The binder covers a largely nonpolar surface of TubR, a DNA-binding protein from Bacillus. This surface is formed by a loop near the target's N-terminus and the helices beside it, with polar side chains around the margins.

Target sequence: MKLLSNISMSSSEIIDVLCENLNDGIWALRVLYAEGAMNKEKLWDYINQYHKDYQIENEKDYEGKKILPSRYALDIMTARLEGAGLISFKAIGRVRIYDVTDLGNVLIKELEKRVEKNN

Starting design, an 80-residue minibinder: DIIEKKLKKFLIPNGIDEEEAEKEIEKIMEAAEEGKYEELREELEKAFERPIEAAKDDEDAVIRLYLFRAAVYSFLTSNN

Binder helix 4 supplies most of the starting interface, lying against target Ile14, Val17, Leu18, Ala84 and Leu103 and reaching Asn21 and Arg80. Binder helix 1 meets the target loop from Asn6 to Met9. All structures and binding effects here are computational predictions, which only experiments could confirm. Each mutant is made from, and compared with, the best design so far, called the working design.

## Mutant 1: position 71

Changing binder alanine 71 to asparagine is predicted to destabilize the complex strongly. Ala71, in helix 4, rests against target Val17 and Leu18. Asparagine keeps Val17 and adds a hydrogen bond to target Asn21, but loses Leu18, while binder Phe68 lets go of target Ile7 and Met9. A larger, polar side chain probably disturbs this snug nonpolar fit more than the new contacts can repay. The change is dropped.

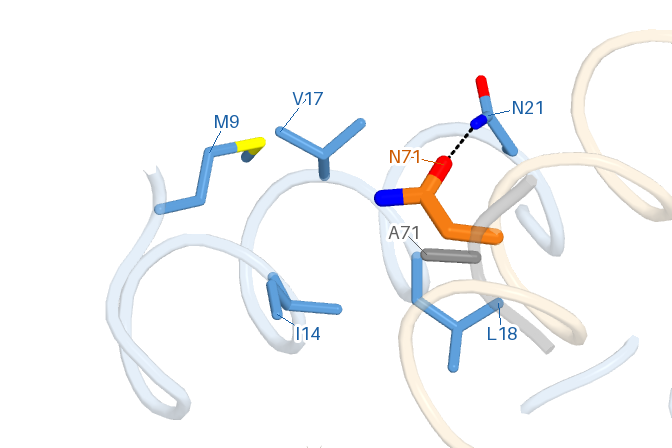
Alanine 71 to asparagine, with the old side chain in gray, the new one in orange, and target residues including Val17, Leu18 and Asn21 in blue. Here and below, any dashes link polar atoms that lie close in one sampled model; the description keeps to bonds found in a majority of the models.

## Mutant 2: positions 51 and 75

Together, proline 51 to phenylalanine and phenylalanine 75 to isoleucine are predicted to destabilize the complex greatly. In the working design, Pro51 of helix 3 touches target Leu3, and Phe75 of helix 4 lies against target Asn21. The mutant cannot be placed reliably on the target, so its contacts are unknown and neither change can be singled out. Both are discarded.

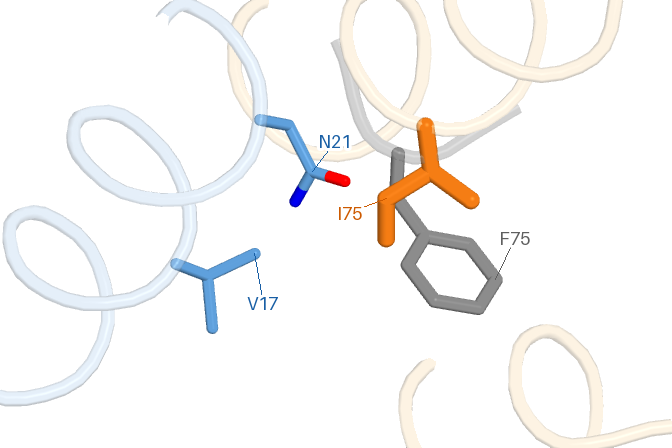
Phenylalanine 75 to isoleucine, beside target Val17 and Asn21.

## Mutant 3: positions 67 and 73

This mutant pairs leucine 67 to glutamine with tyrosine 73 to isoleucine, and a large destabilization is predicted. Both sit in binder helix 4, where Leu67 meets target Leu103 and the Tyr73 ring covers target Arg80, Gly83 and Ala84. No dependable bound structure emerges. Either a polar amide at a nonpolar contact or the loss of a flat ring could be responsible. The starting design stays.

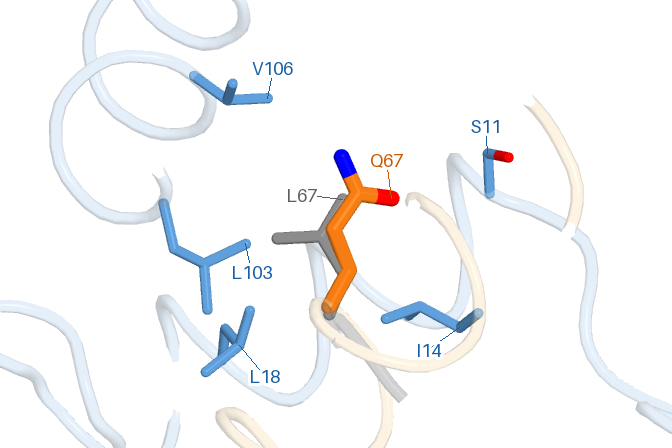
Leucine 67 to glutamine, with the mutant superimposed on the earlier design's pose, near target Ile14, Leu18 and Leu103.

## Mutant 4: position 13

Proline 13 to asparagine is predicted to stabilize the complex. Pro13, in binder helix 1, leans on target Asn6, whereas asparagine only grazes target Leu3 and Asn6, so direct contact hardly explains the gain. Farther along the helix, binder Ile3 picks up target Met9. Removing proline's backbone constraint may let the helix settle better. This mutant becomes the working design.

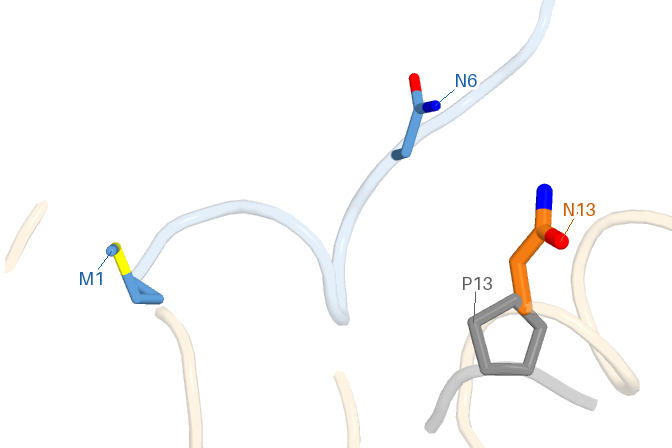
Proline 13 to asparagine, with target Met1 and Asn6.

## Mutant 5: positions 6 and 75

With lysine 6 to glutamate and phenylalanine 75 to proline, the complex is predicted to be destabilized. Lys6, in binder helix 1, hydrogen-bonds to the backbone of target Ser8 and touches Met9. Glutamate keeps Met9 but bonds to the serine's side chain instead. Pro75 still meets target Asn21, though binder Ser78 stops packing against it. Proline may distort the end of helix 4, but the two effects cannot be separated. Neither change is kept.

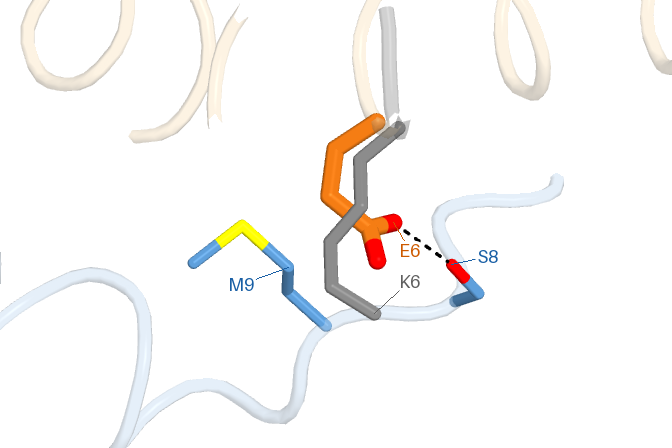
Lysine 6 to glutamate, next to target Ser8 and Met9.

## Mutant 6: position 58

Aspartate 58 to glutamate is predicted to leave stability essentially unchanged. Neither side chain at this binder loop position makes lasting contact with the target, and the charge is conserved. Binder Arg64 gains a hydrogen bond to the backbone of target Leu4, without evident benefit. The working design retains Asp58.

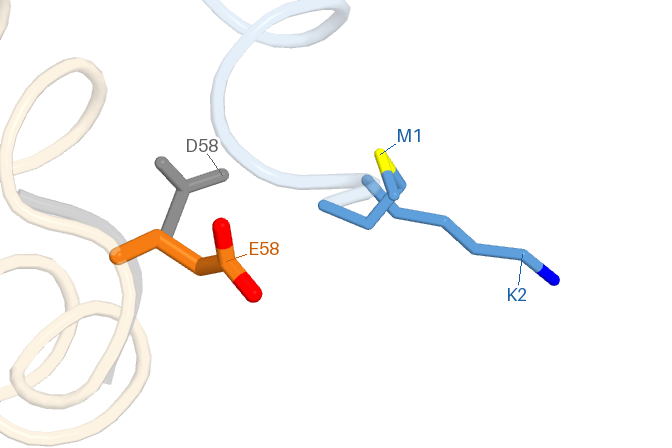
Aspartate 58 to glutamate, shown with target Met1 and Lys2.

## Mutant 7: position 67

Shortening leucine 67 to valine is predicted to destabilize the complex severely. The side chain trades target Leu103 for Ile14. Binder Phe68 also loses target Met9 and binder Ser74 loses target Leu22, although Ala70 gains target Leu18. Nonpolar character alone appears insufficient: valine has less reach than leucine, and its branching near the backbone suits a helix less well. Leu67 stays.

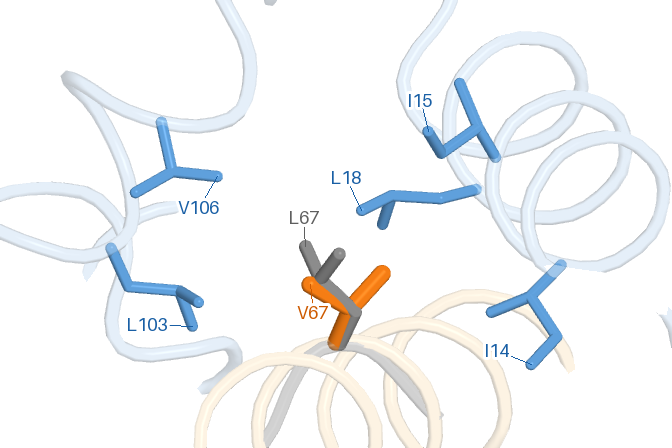
Leucine 67 to valine, among target Ile14, Leu18 and Leu103.

## Mutant 8: position 41

For arginine 41 to glutamine, the predicted effect on the complex is about neutral. Both side chains extend from binder helix 3 to target Gly83, and no other contacts shift. This suggests that the contact does not need a positive charge. With no clear gain, Arg41 is retained.

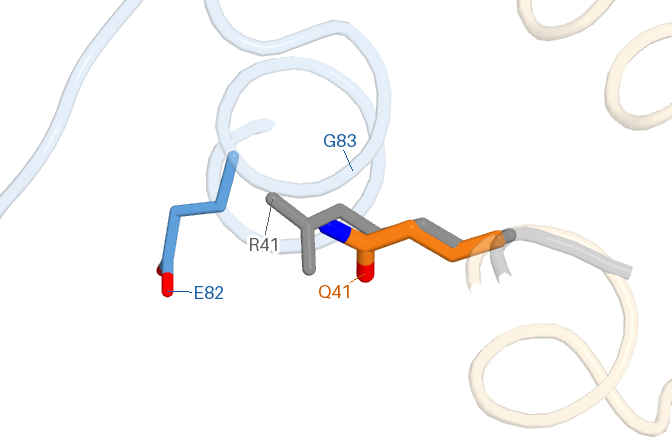
Arginine 41 to glutamine, near target Glu82 and Gly83.

## Mutant 9: position 51

Proline 51 to methionine is predicted to destabilize the complex greatly. In the working design, Pro51 only brushes target Leu4, yet the mutant has no reliable binding arrangement. So light a contact does not explain the loss; proline may instead help shape the binder around helix 3. The change is dropped.

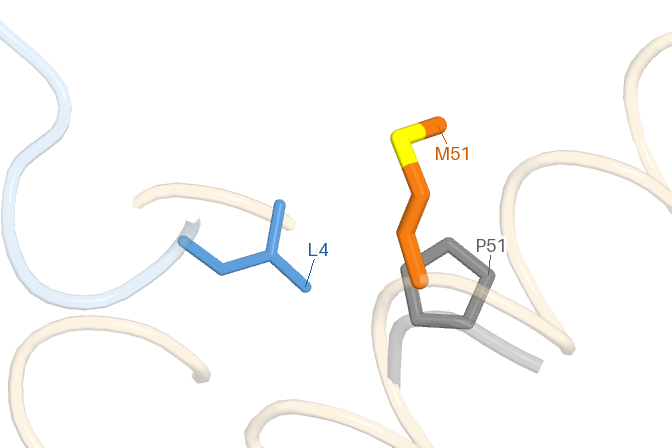
Proline 51 to methionine, beside target Leu4.

## Mutant 10: position 70

A large destabilization is predicted for alanine 70 to arginine. The methyl group of Ala70 points from binder helix 4 toward target Ala84. With arginine, the binder's placement becomes too uncertain to read contacts. A long, charged side chain probably finds neither room nor a polar partner in this patch. Ala70 remains.

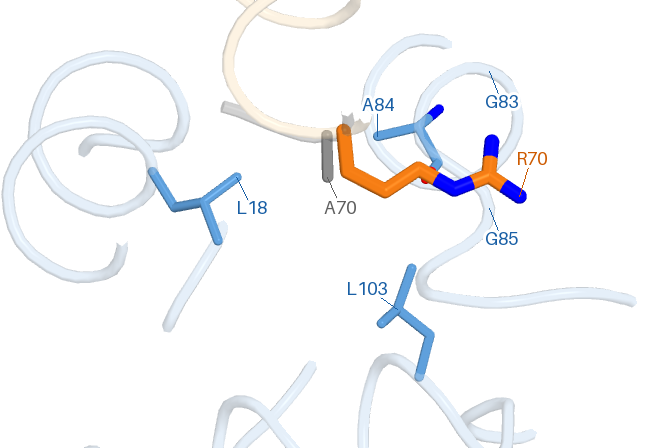
Alanine 70 to arginine, with target Leu18, Ala84 and Leu103.

## Mutant 11: position 3

Changing isoleucine 3 to glutamine is predicted to destabilize the complex strongly. Ile3, in binder helix 1, nestles against target Met9 and Val17, while glutamine holds no persistent contact. Binder Lys6 and Arg64 also lose their hydrogen bonds to the backbone of target Ser8 and Ile7, respectively. The nonpolar contact may help hold the target loop where those bonds can form. Ile3 is kept.

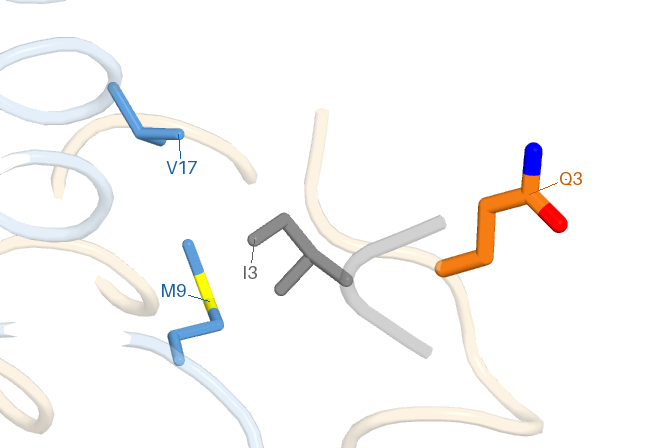
Isoleucine 3 to glutamine, near target Met9 and Val17.

## Mutant 12: positions 6 and 70

Lysine 6 to tryptophan, combined with alanine 70 to leucine, is predicted to destabilize the complex severely. Leu70 keeps target Ala84 and adds Leu18, Leu86 and Leu103. However, Trp6 gives up target Ser8 and Met9, binder Ile3 loses target Met9 and Val17, and binder Leu67 loses target Leu103. Extra bulk at either site could be displacing helix 1, so more local contact need not improve the whole interface. Both changes are discarded.

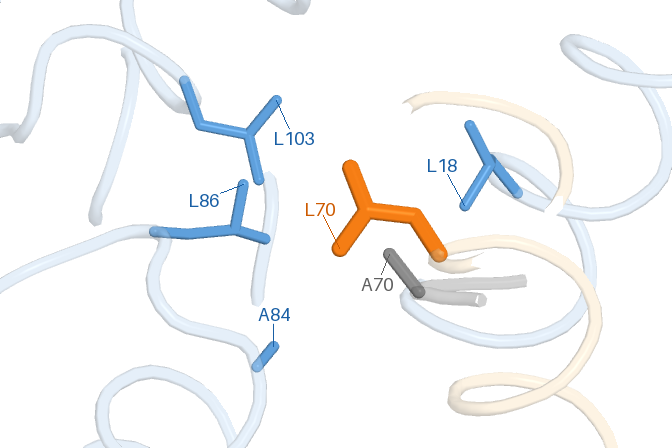
Alanine 70 to leucine, among target Leu18, Ala84, Leu86 and Leu103.

## Mutant 13: position 41

Arginine 41 to proline is predicted to destabilize the complex. Proline still touches target Gly83, and the backbone of binder Asn13 gains a hydrogen bond to target Asn6, so the contacts do not account for the result. Since glutamine is tolerated here, the likelier cause is proline straining helix 3. The working design is unchanged.

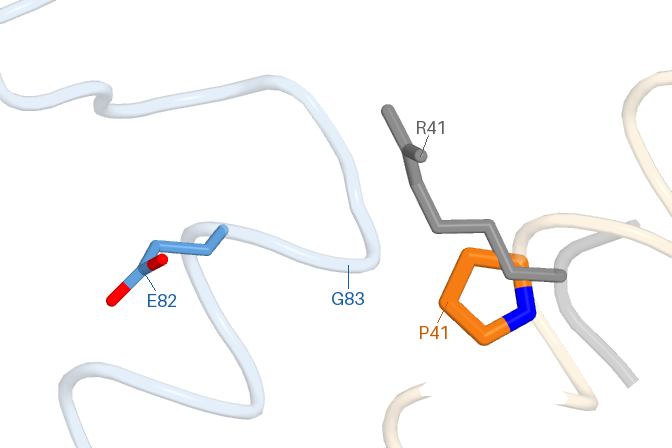
Arginine 41 to proline, beside target Glu82 and Gly83.

## Mutant 14: positions 64 and 73

Together, arginine 64 to glutamine and tyrosine 73 to phenylalanine are predicted to stabilize the complex. Both lie in binder helix 4. Like arginine, Gln64 rests on target Ile7 and hydrogen-bonds to the Met9 backbone, but it exchanges the bond to the Ile7 backbone for one to target Ser5. Phe73 covers target Arg80, Gly83 and Ala84 as tyrosine does, and binder Tyr37 now reaches target Ala79 and Arg80. This mutant alone cannot apportion the gain. Both changes enter the working design.

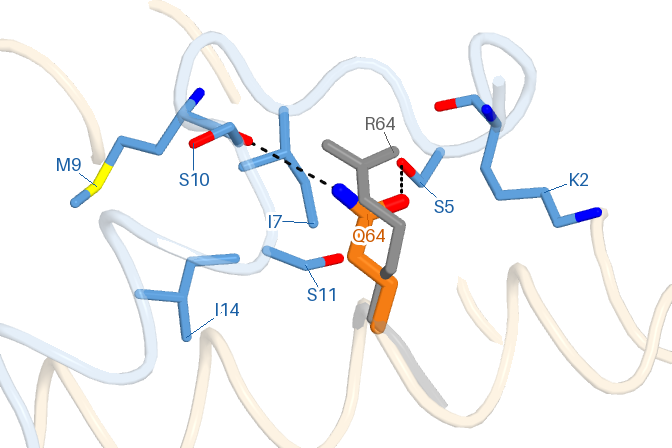
Arginine 64 to glutamine, with target residues including Ser5, Ile7 and Met9.

## Mutant 15: positions 70 and 77

For alanine 70 to methionine with threonine 77 to glutamate, the prediction is a strongly destabilized complex. In the working design, Ala70 meets target Ala84, and Thr77, late in helix 4, both touches and hydrogen-bonds to target Arg80. Glutamate could in principle pair with that arginine, but there is no trustworthy bound structure to show it. Crowding at position 70 would fit the arginine and leucine mutants, though losing threonine may also matter. Neither change is kept.

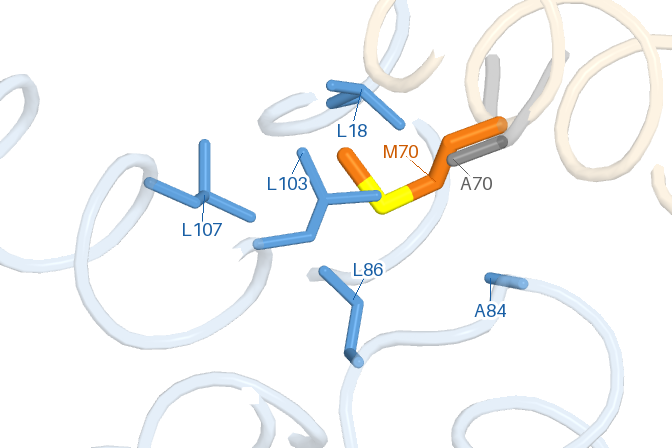
Alanine 70 to methionine, near target Leu18, Ala84, Leu86 and Leu103.

## Mutant 16: position 73

Reverting phenylalanine 73 to tyrosine is predicted to destabilize the complex. The ring still covers target Arg80, Gly83 and Ala84, but binder Tyr37 loses target Ala79 and Arg80, and binder Thr77 no longer packs against that arginine. Because Gln64 stays, this isolates a benefit of phenylalanine in this background. The tyrosine hydroxyl may hinder neighboring side chains from closing around target Arg80. Phe73 is retained.

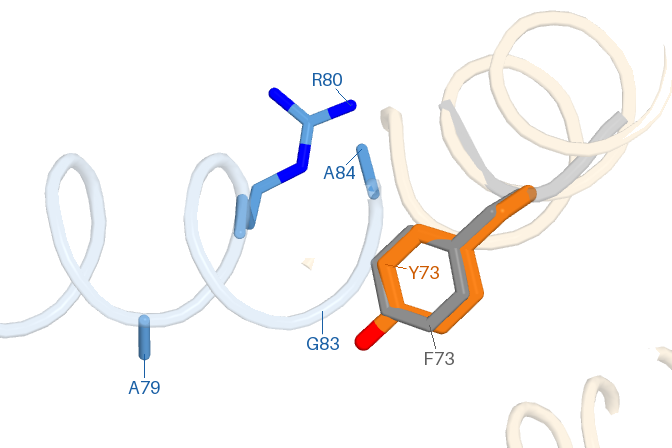
Phenylalanine 73 to tyrosine, with target Ala79, Arg80, Gly83 and Ala84.

## The final design

Mutant 14 is the best design overall. It carries proline 13 to asparagine, arginine 64 to glutamine and tyrosine 73 to phenylalanine, and is predicted to form a far more stable complex than the starting design.

Final sequence: DIIEKKLKKFLINNGIDEEEAEKEIEKIMEAAEEGKYEELREELEKAFERPIEAAKDDEDAVIQLYLFRAAVFSFLTSNN

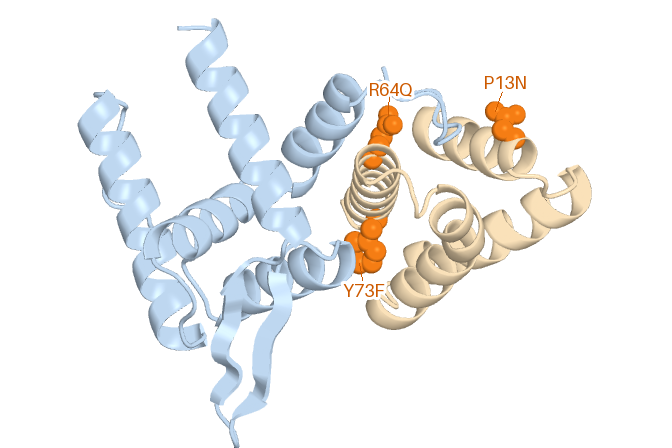
The whole final complex, with the target in pale blue, the binder in pale orange and the side chains that differ from the start as orange spheres.

The predictions favor a closely fitted nonpolar face on binder helix 4. Leucine at 67 reaches target Leu103, small alanines at 70 and 71 sit against target Ala84, Val17 and Leu18, and phenylalanine is preferred to tyrosine at 73. Binder Phe68 spans target Ile7, Met9 and Ile14, though no mutant tests it.

Along the target's N-terminal loop, the predictions favor nonpolar isoleucine at binder position 3 and asparagine over proline at 13. Polar binder residues supply the modelled hydrogen bonds at the margins: Lys6 and Gln64 to that loop, Ser74 and Thr77 to target Arg80, and Ser78 to target Asn21. Their individual worth is not established.

The predictions argue against a polar amide at binder position 3 or 71, a shorter branched side chain at 67, bulk at 70, proline at 41 and possibly 75, and large nonpolar replacements for Pro51. Conservative changes at 41 and 58 are expected to make little difference.